Student: A glycine stands out at this site on XisI, from Cyanophyceae: it sits where a helix gives way to a loop, with no side chain to shield its backbone. Here are the sequences, numbered sequentially along each chain.

Target: MERLEYYRECIQKLLMEYSQGKTIDGEIDIEIIFDTQRDRYLLVNLGWNEHRRIYNCILHLEIKNGQIWIQRNQTDIKIAEKLVEIGIPKQDIILGLQPVYVREDTGFGVA

Starting antibody Fv: VH: QVQLVQSGAEVRKPGASVKVSCKASGDISSNYAVSWVRQAPGQGLEWMGGIIPYLDITNYAQAFQGRVTITANESTSTAYMELSSLRSEDTAIYYCARLDLSLLSLDYWGAGTLVTVSS VL: DIQMTQSPSTLSASIGDRVTITCRASEGISDYLAWYQQKPGKAPKLLIYKADKLQSGAPSRFSGSGSGTDFTLTISSLQPDDFATYYCQQYTNGIFTFGGGTKLEIK

Predicted structure:
Amino acid sequence: MERLEYYRECIQKLLMEYSQGKTIDGEIDIEIIFDTQRDRYLLVNLGWNEHRRIYNCILHLEIKNGQIWIQRNQTDIKIAEKLVEIGIPKQDIILGLQPVYVREDTGFGVA
Amino acid sequence: QVQLVQSGAEVRKPGASVKVSCKASGDISSNYAVSWVRQAPGQGLEWMGGIIPYLDITNYAQAFQGRVTITANESTSTAYMELSSLRSEDTAIYYCARLDLSLLSLDYWGAGTLVTVSS
Amino acid sequence: DIQMTQSPSTLSASIGDRVTITCRASEGISDYLAWYQQKPGKAPKLLIYKADKLQSGAPSRFSGSGSGTDFTLTISSLQPDDFATYYCQQYTNGIFTFGGGTKLEIK
């Protein structure tokens, strides 16, 4: 299996696993947005809480230059650790939600 | 504690298939995988493939791609490995082993299943 | 698939010796490397995980080192129970590869 094809499978399976069993108020859905051609993978809460519009990206992963970027994580999942657990090299995991100088101290890739 | 119990020894003719089972018992978390490793007489260890059941991810060694099928039944905590188009060089002990995803290593091993392929 | 080159294939040593076994990966694997001990007729047993972490229950005379492509297993003072075959193993991108093994024999 080609390395990037494996990364795509892992991202999709992890995000699908997170979305399963999540019970959100019947007025709020988790929208799953996977673009495998541009390598953009999002989970978005959308709906209504009574009178308030809910529209919030809770997970945003992408593949850039052969590396998995974690651009947003508003969940309790340690997504970078999950990627390591399935064998993805730490240098191929970029904590995009952190500034570069923080990344140097994490053991993950810097880009 | 985890124990892996494998099905018994098998004898097959060339061209046939064999299916070996591996039942896990003990405290099995969703954060595990099962790997299959074989060892021919007098030879080293050879990884065949593995499955991460909770993610439904299956990986195969290039040498076994197309001949091996690995599946799991989570309700019975049982993994299966089926090897098809058997040849005499497939005579080996076949181990199942648990991948501890936090260790990235095979921390529990079954006792092995001898598969003998003879004419 | 990443190849693991393990050396030597056979090593003769005496009780009390310091023994070093090496393993080289064909490409970088970070610290995603384990070492196993196998005695005749038995399943392998995990000794070292993540290159340098000692598995629970393994004797403290075993140690691992290395990262990237070059790794070593060291036995600081060889005991009779240590005569066995040792394997390194990498796990990257869902694929395992074992080294060819090192048979450690009494001299």

Tutor: That is target G87, between the V84–I86 helix end and the I88–D92 loop. Another helical stretch supplies R3 through E17. All structures and outcomes here are computational predictions, presumably reasonable guesses rather than measured results.

Student: What does heavy-chain Y54F+S102T do?

Tutor: The modelled interaction gets much weaker. In CDR-H2, tyrosine rests against target E17, which phenylalanine only grazes, and heavy-chain I57 leaves target C10. Position 102 in CDR-H3 has no steady contact either way. The missing hydroxyl may matter, but neither substitution is isolated.

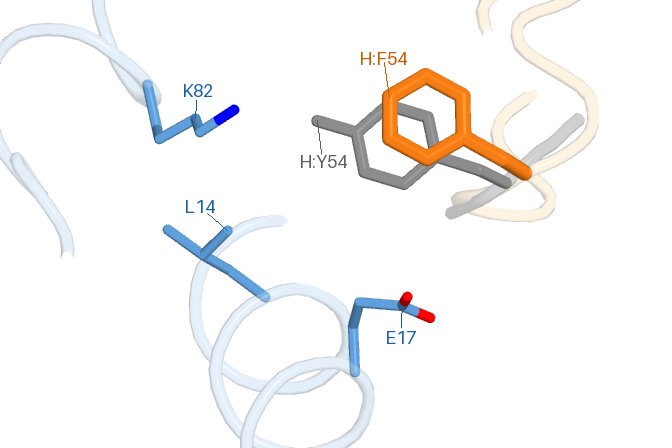
Heavy-chain Y54F near target L14, E17 and K82, with the old side chain gray, the new orange and target residues blue. In every panel, a dashed line is a polar contact in that particular model; the text counts only contacts that most of the models share.

Student: And heavy-chain L55Y with light-chain Y91N?

Tutor: Expect a large reduction in affinity. L55 in CDR-H2 lies against target L14 and E17, and Y91 in CDR-L3 against I86 and G87. The mutant has no reliable pose, so crowding at 55 and lost packing at 91 are only guesses.

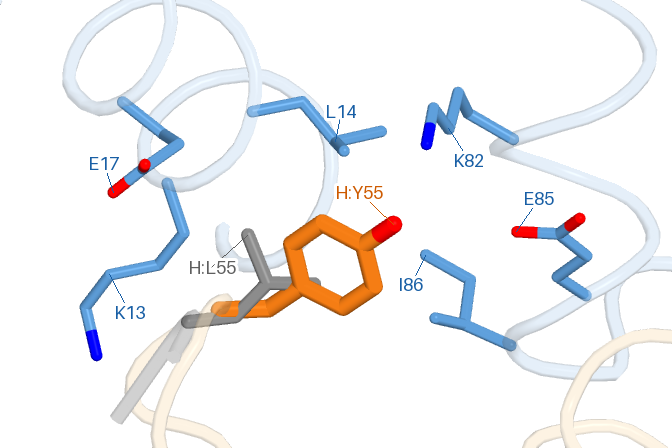
Heavy-chain L55Y overlaid on the earlier pose, near target K13, L14 and E17.

Student: What about heavy-chain N59R+L101G?

Tutor: The modelled interaction gets stronger, making this the running best. In CDR-H2, asparagine scarcely reaches target Y6, whereas arginine packs against it, as suits a long cation beside an aromatic ring. That may outweigh the packing on target E85 that glycine gives up in CDR-H3.

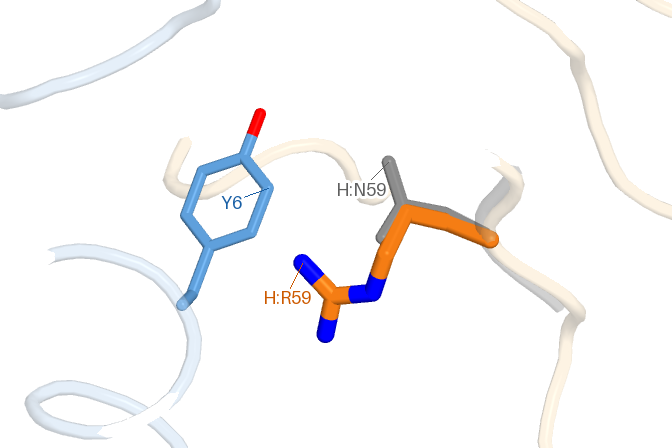
Heavy-chain N59R beside target Y6.

Student: Heavy-chain I57Y with light-chain Y32L?

Tutor: This is expected to reduce affinity sharply, and the pose becomes uncertain. I57 in CDR-H2 fits against target E9, C10 and K13. Y32 in CDR-L1 covers G87 through K90, hydrogen-bonding to the I88 and K90 backbone. Either change in shape could spoil the fit.

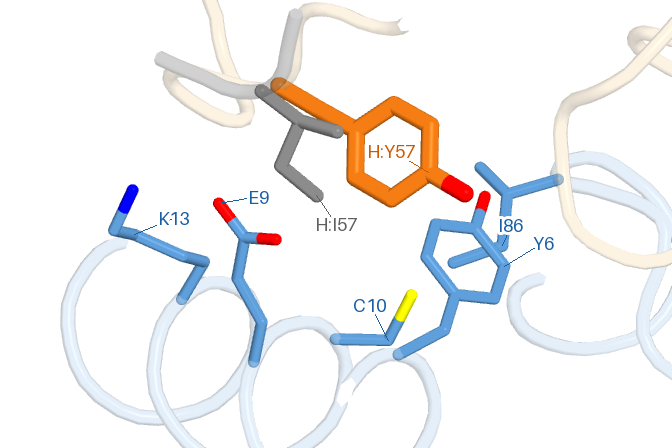
Heavy-chain I57Y overlaid on the earlier pose, near target E9, C10 and K13.

Student: How does heavy-chain G101P+L104F fare in CDR-H3?

Tutor: The modelled interaction weakens greatly. Proline restores packing on target E85, but position 104 loses E85 and keeps only V84. Light-chain Y32 also lets go of G87 and I88, so a stiffer, bulkier loop may disturb its neighbour.

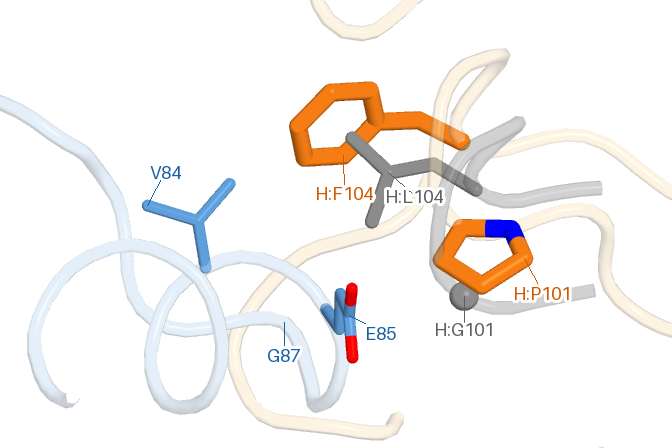
Heavy-chain G101P+L104F beside target V84, E85 and G87.

Student: And light-chain T92P+N93R in CDR-L3?

Tutor: Predicted affinity falls steeply, with no dependable pose. T92 only brushes target G87, but N93 packs on Y6 and shares a backbone hydrogen bond with G87. Proline might distort that backbone, or arginine might be repelled by target R3.

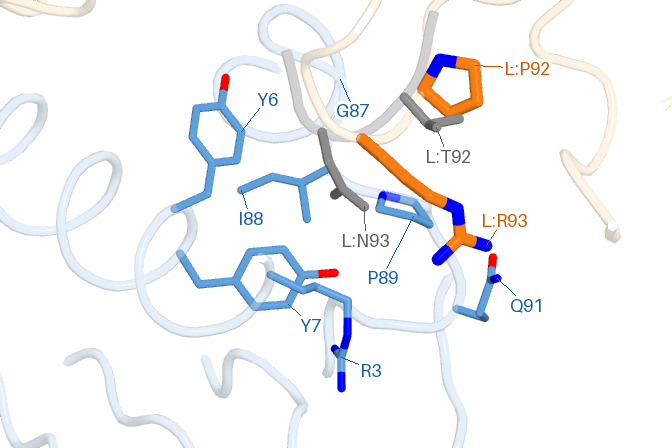
Light-chain T92P+N93R overlaid on the earlier pose, near target R3, Y6 and G87.

Student: What happens with heavy-chain L55R+G101A?

Tutor: The modelled interaction is far weaker, and the antibody's placement is unclear. L55 sits against target K13, L14 and E17, while G101 hardly meets E85. Arginine may suit that partly greasy patch poorly, though alanine could share the blame.

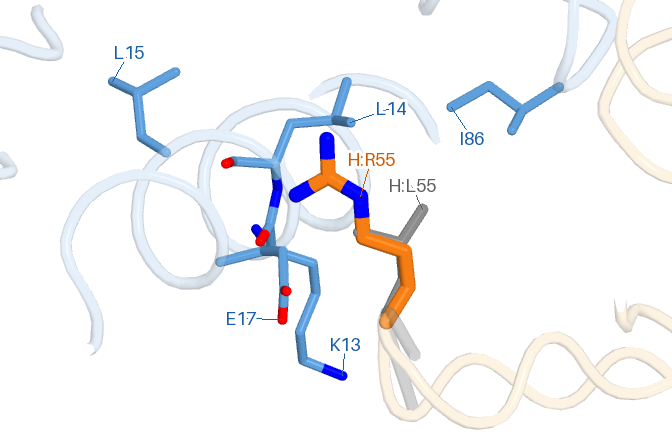
Heavy-chain L55R overlaid on the earlier pose, near target K13, L14 and E17.

Student: Light-chain Y32F+Y91F?

Tutor: Expected affinity is about unchanged, and the running best stays. The hydrogen bonds from 32 to the target I88 and K90 backbone, and from 91 to I86, disappear. Yet F32 covers V84 and G87 through P89, and F91 keeps I86 and G87, suggesting that ring packing matters more than these hydroxyls.

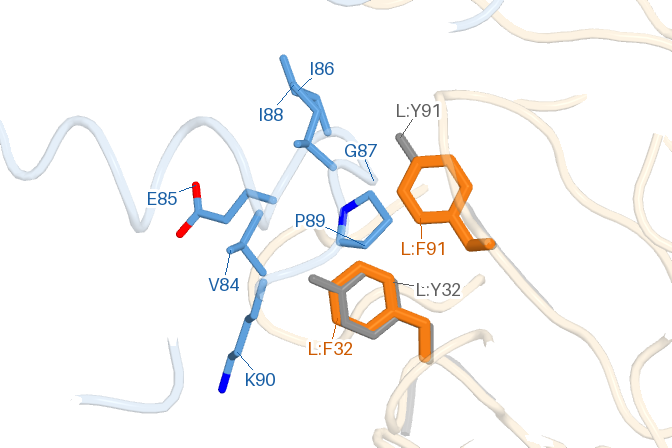
Light-chain Y32F+Y91F along target V84 through K90.

Student: What of heavy-chain Y54R+L55G?

Tutor: A large loss of affinity is predicted, without a trustworthy pose. Both original side chains lean on target E17, and L55 also on K13 and L14. Glycine removes that hydrophobic cover, and arginine apparently cannot compensate, despite the nearby glutamate.

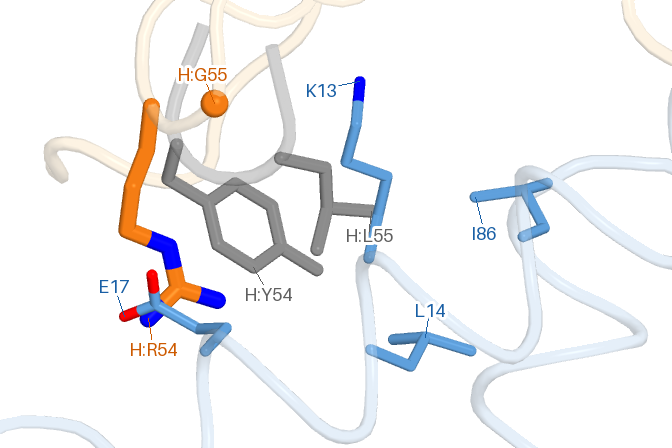
Heavy-chain Y54R+L55G overlaid on the earlier pose, near target K13, L14 and E17.

Student: And light-chain D31E+G94V?

Tutor: The modelled interaction becomes much weaker and the pose unsettled. D31 in CDR-L1 only grazes target K90, as G94 in CDR-L3 does Y6 and I86. Such faint contacts explain little, although valine may lack room.

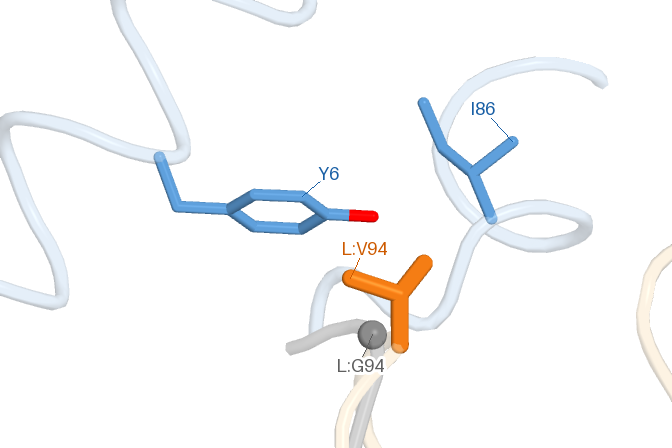
Light-chain G94V overlaid on the earlier pose, near target Y6 and I86.

Student: How about light-chain S30D+N93Y?

Tutor: This is expected to enhance affinity and becomes the running best. Tyrosine trades packing on target Y6 for R3, Y7 and P89, hydrogen-bonds to R3 and keeps the G87 backbone bond. In CDR-L1, aspartate brushes K90 and Q91, where serine has no steady contact. Heavy-chain Y54 also gains a hydrogen bond to E85. The broad ring plausibly helps, but the credit belongs to the pair.

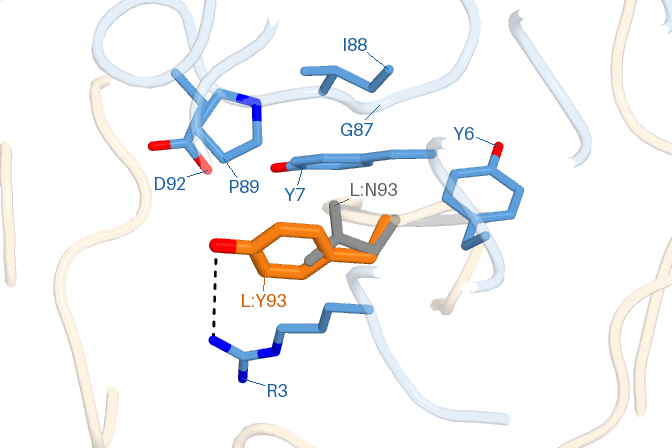
Light-chain N93Y among target R3, Y6, Y7, G87 and P89.

Student: Heavy-chain S102G with light-chain Y32M?

Tutor: The modelled interaction gets weaker. Position 102 merely skims target E85 either way. Methionine keeps G87 through P89 but loses V84, K90 and tyrosine's hydrogen bonds, and light-chain D31 loses a salt bridge to K90. A flexible chain probably covers this loop less well than a ring.

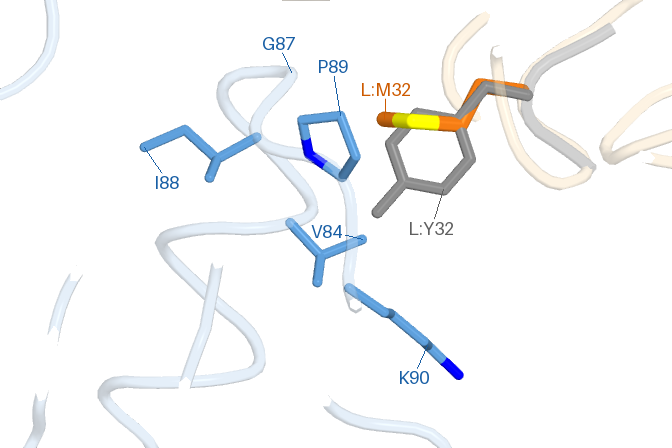
Light-chain Y32M beside target V84 and G87 through K90.

Student: What does light-chain Y93F+G94A do?

Tutor: It is expected to reduce affinity greatly. Phenylalanine retains the packing and adds target Y6, but the hydrogen bonds to R3 and the G87 backbone vanish. Alanine presses on Y6, which glycine only brushes. Either the missing hydroxyl or a loop displaced by the methyl could be responsible.

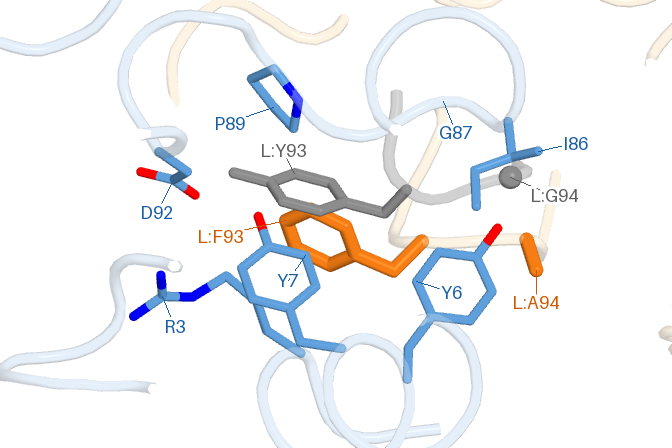
Light-chain Y93F+G94A near target R3, Y6, Y7 and G87.

Student: And heavy-chain P53Y with light-chain Y91R?

Tutor: The modelled interaction strengthens, giving a new running best. Position 91 exchanges packing on target I86 and G87 for hydrogen bonds to the V84 and E85 backbone. Carbonyls exposed at a helix end suit arginine's positive charge, a plausible reason for the gain. In CDR-H2, proline grazes E85 and I86 and tyrosine has no steady contact, though it could act indirectly.

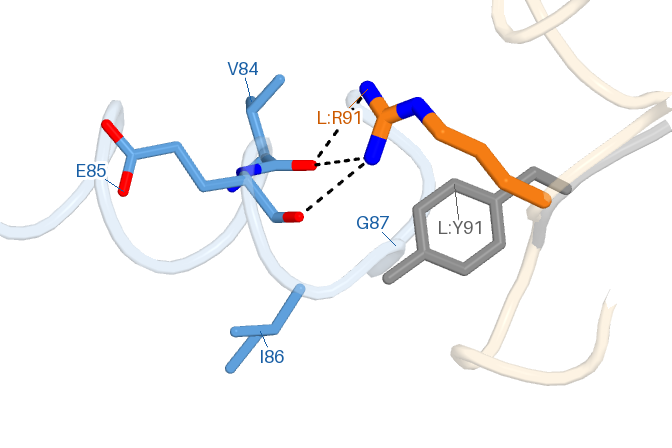
Light-chain Y91R beside target V84 through G87.

Student: How does heavy-chain S102G with light-chain Y32M fare on this background?

Tutor: Here the modelled interaction is much weaker. Neither residue at 102 holds the target. Methionine retains only V84 and G87 from tyrosine's contacts, and light-chain D30 and D31 both lose K90. Perhaps the ring helps position those aspartates.

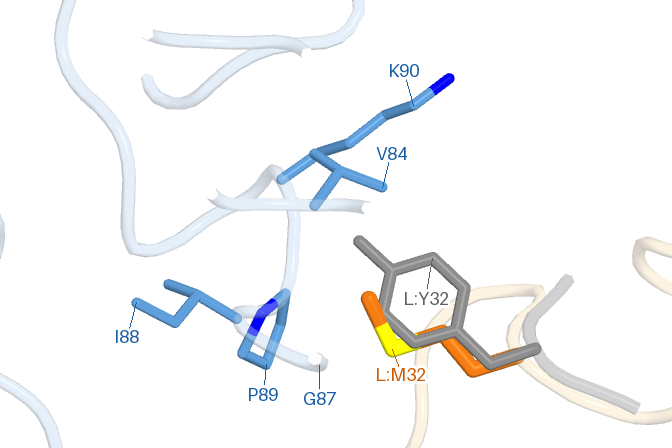
Light-chain Y32M near target V84, G87 and K90.

Student: Heavy-chain Y54S+R59F?

Tutor: Expected affinity drops a long way, and no convincing pose emerges. Y54 lightly touches target E17, E85 and I86, while R59 packs on Y6. Losing either the ring at 54 or the charge at 59 might account for it.

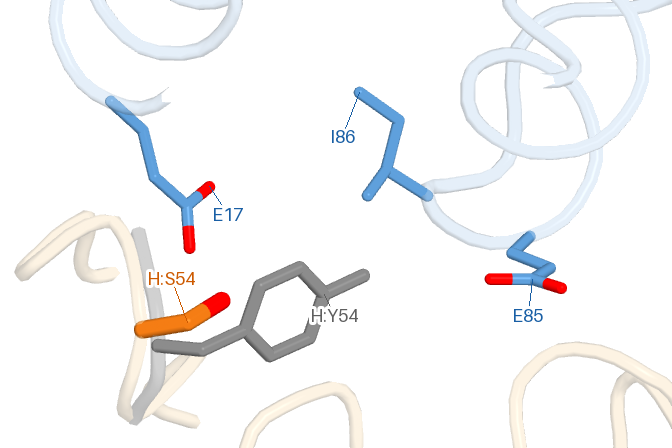
Heavy-chain Y54S overlaid on the earlier pose, near target E17, E85 and I86.

Student: And heavy-chain R59N with light-chain Y32M?

Tutor: The modelled interaction weakens substantially. Asparagine hardly reaches target Y6, where arginine packs. Methionine gives up V84, K90 and the I88 backbone bond, and the light-chain aspartates again lose K90. Both changes remove contacts, so their shares are unclear.

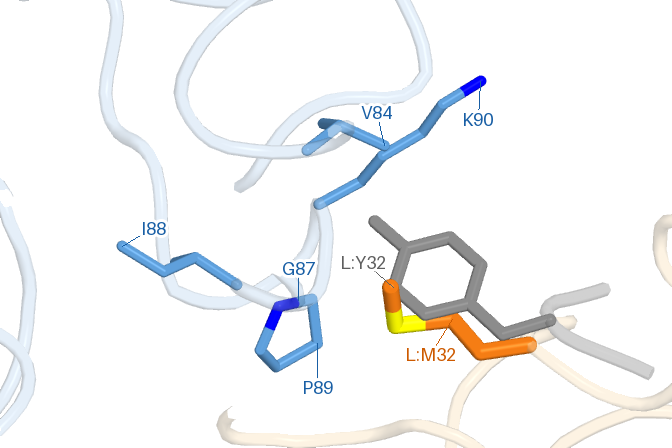
Light-chain Y32M along target V84 and G87 through K90.

Student: Which design comes out best overall?

Tutor: The one carrying heavy-chain P53Y+N59R+L101G and light-chain S30D+Y91R+N93Y. Its modelled interaction is far stronger than the starting design's, and its interface is confidently predicted.

Final antibody Fv: VH: QVQLVQSGAEVRKPGASVKVSCKASGDISSNYAVSWVRQAPGQGLEWMGGIIYYLDITRYAQAFQGRVTITANESTSTAYMELSSLRSEDTAIYYCARLDGSLLSLDYWGAGTLVTVSS VL: DIQMTQSPSTLSASIGDRVTITCRASEGIDDYLAWYQQKPGKAPKLLIYKADKLQSGAPSRFSGSGSGTDFTLTISSLQPDDFATYYCQQRTYGIFTFGGGTKLEIK

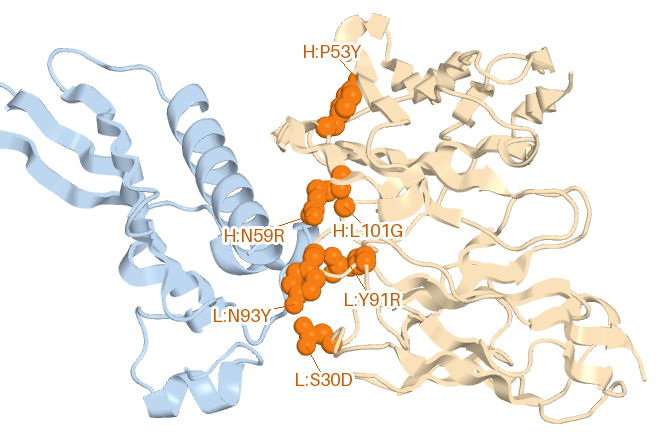
The whole final complex, with the target pale blue, the binder pale orange and side chains that differ from the start as orange spheres.

Student: So what does this target want from a binder?

Tutor: The predictions favor gripping the backbone around target G87. In the light chain, that means arginine at 91 for the V84 and E85 carbonyls, tyrosine at 93 for R3, Y7 and P89, and glycine at 94, with the main chain at 93 and 94 bonding to G87 and I86. Position 32 favors an aromatic ring over the loop, with aspartates at 30 and 31 facing K90.

In the heavy chain, they favor aliphatic I52, L55 and I57 against target I86 and the E9–L14 helix face, L104 against E85, arginine at 59 against Y6, and keeping Y54.

They disfavor mutants that replace the light-chain ring at 32 with leucine or methionine, enlarge light-chain G94, put proline at light-chain 92 or heavy-chain 101, or change heavy-chain 54, 55 or 57. Every substitution comes with a partner, so these preferences remain inferences.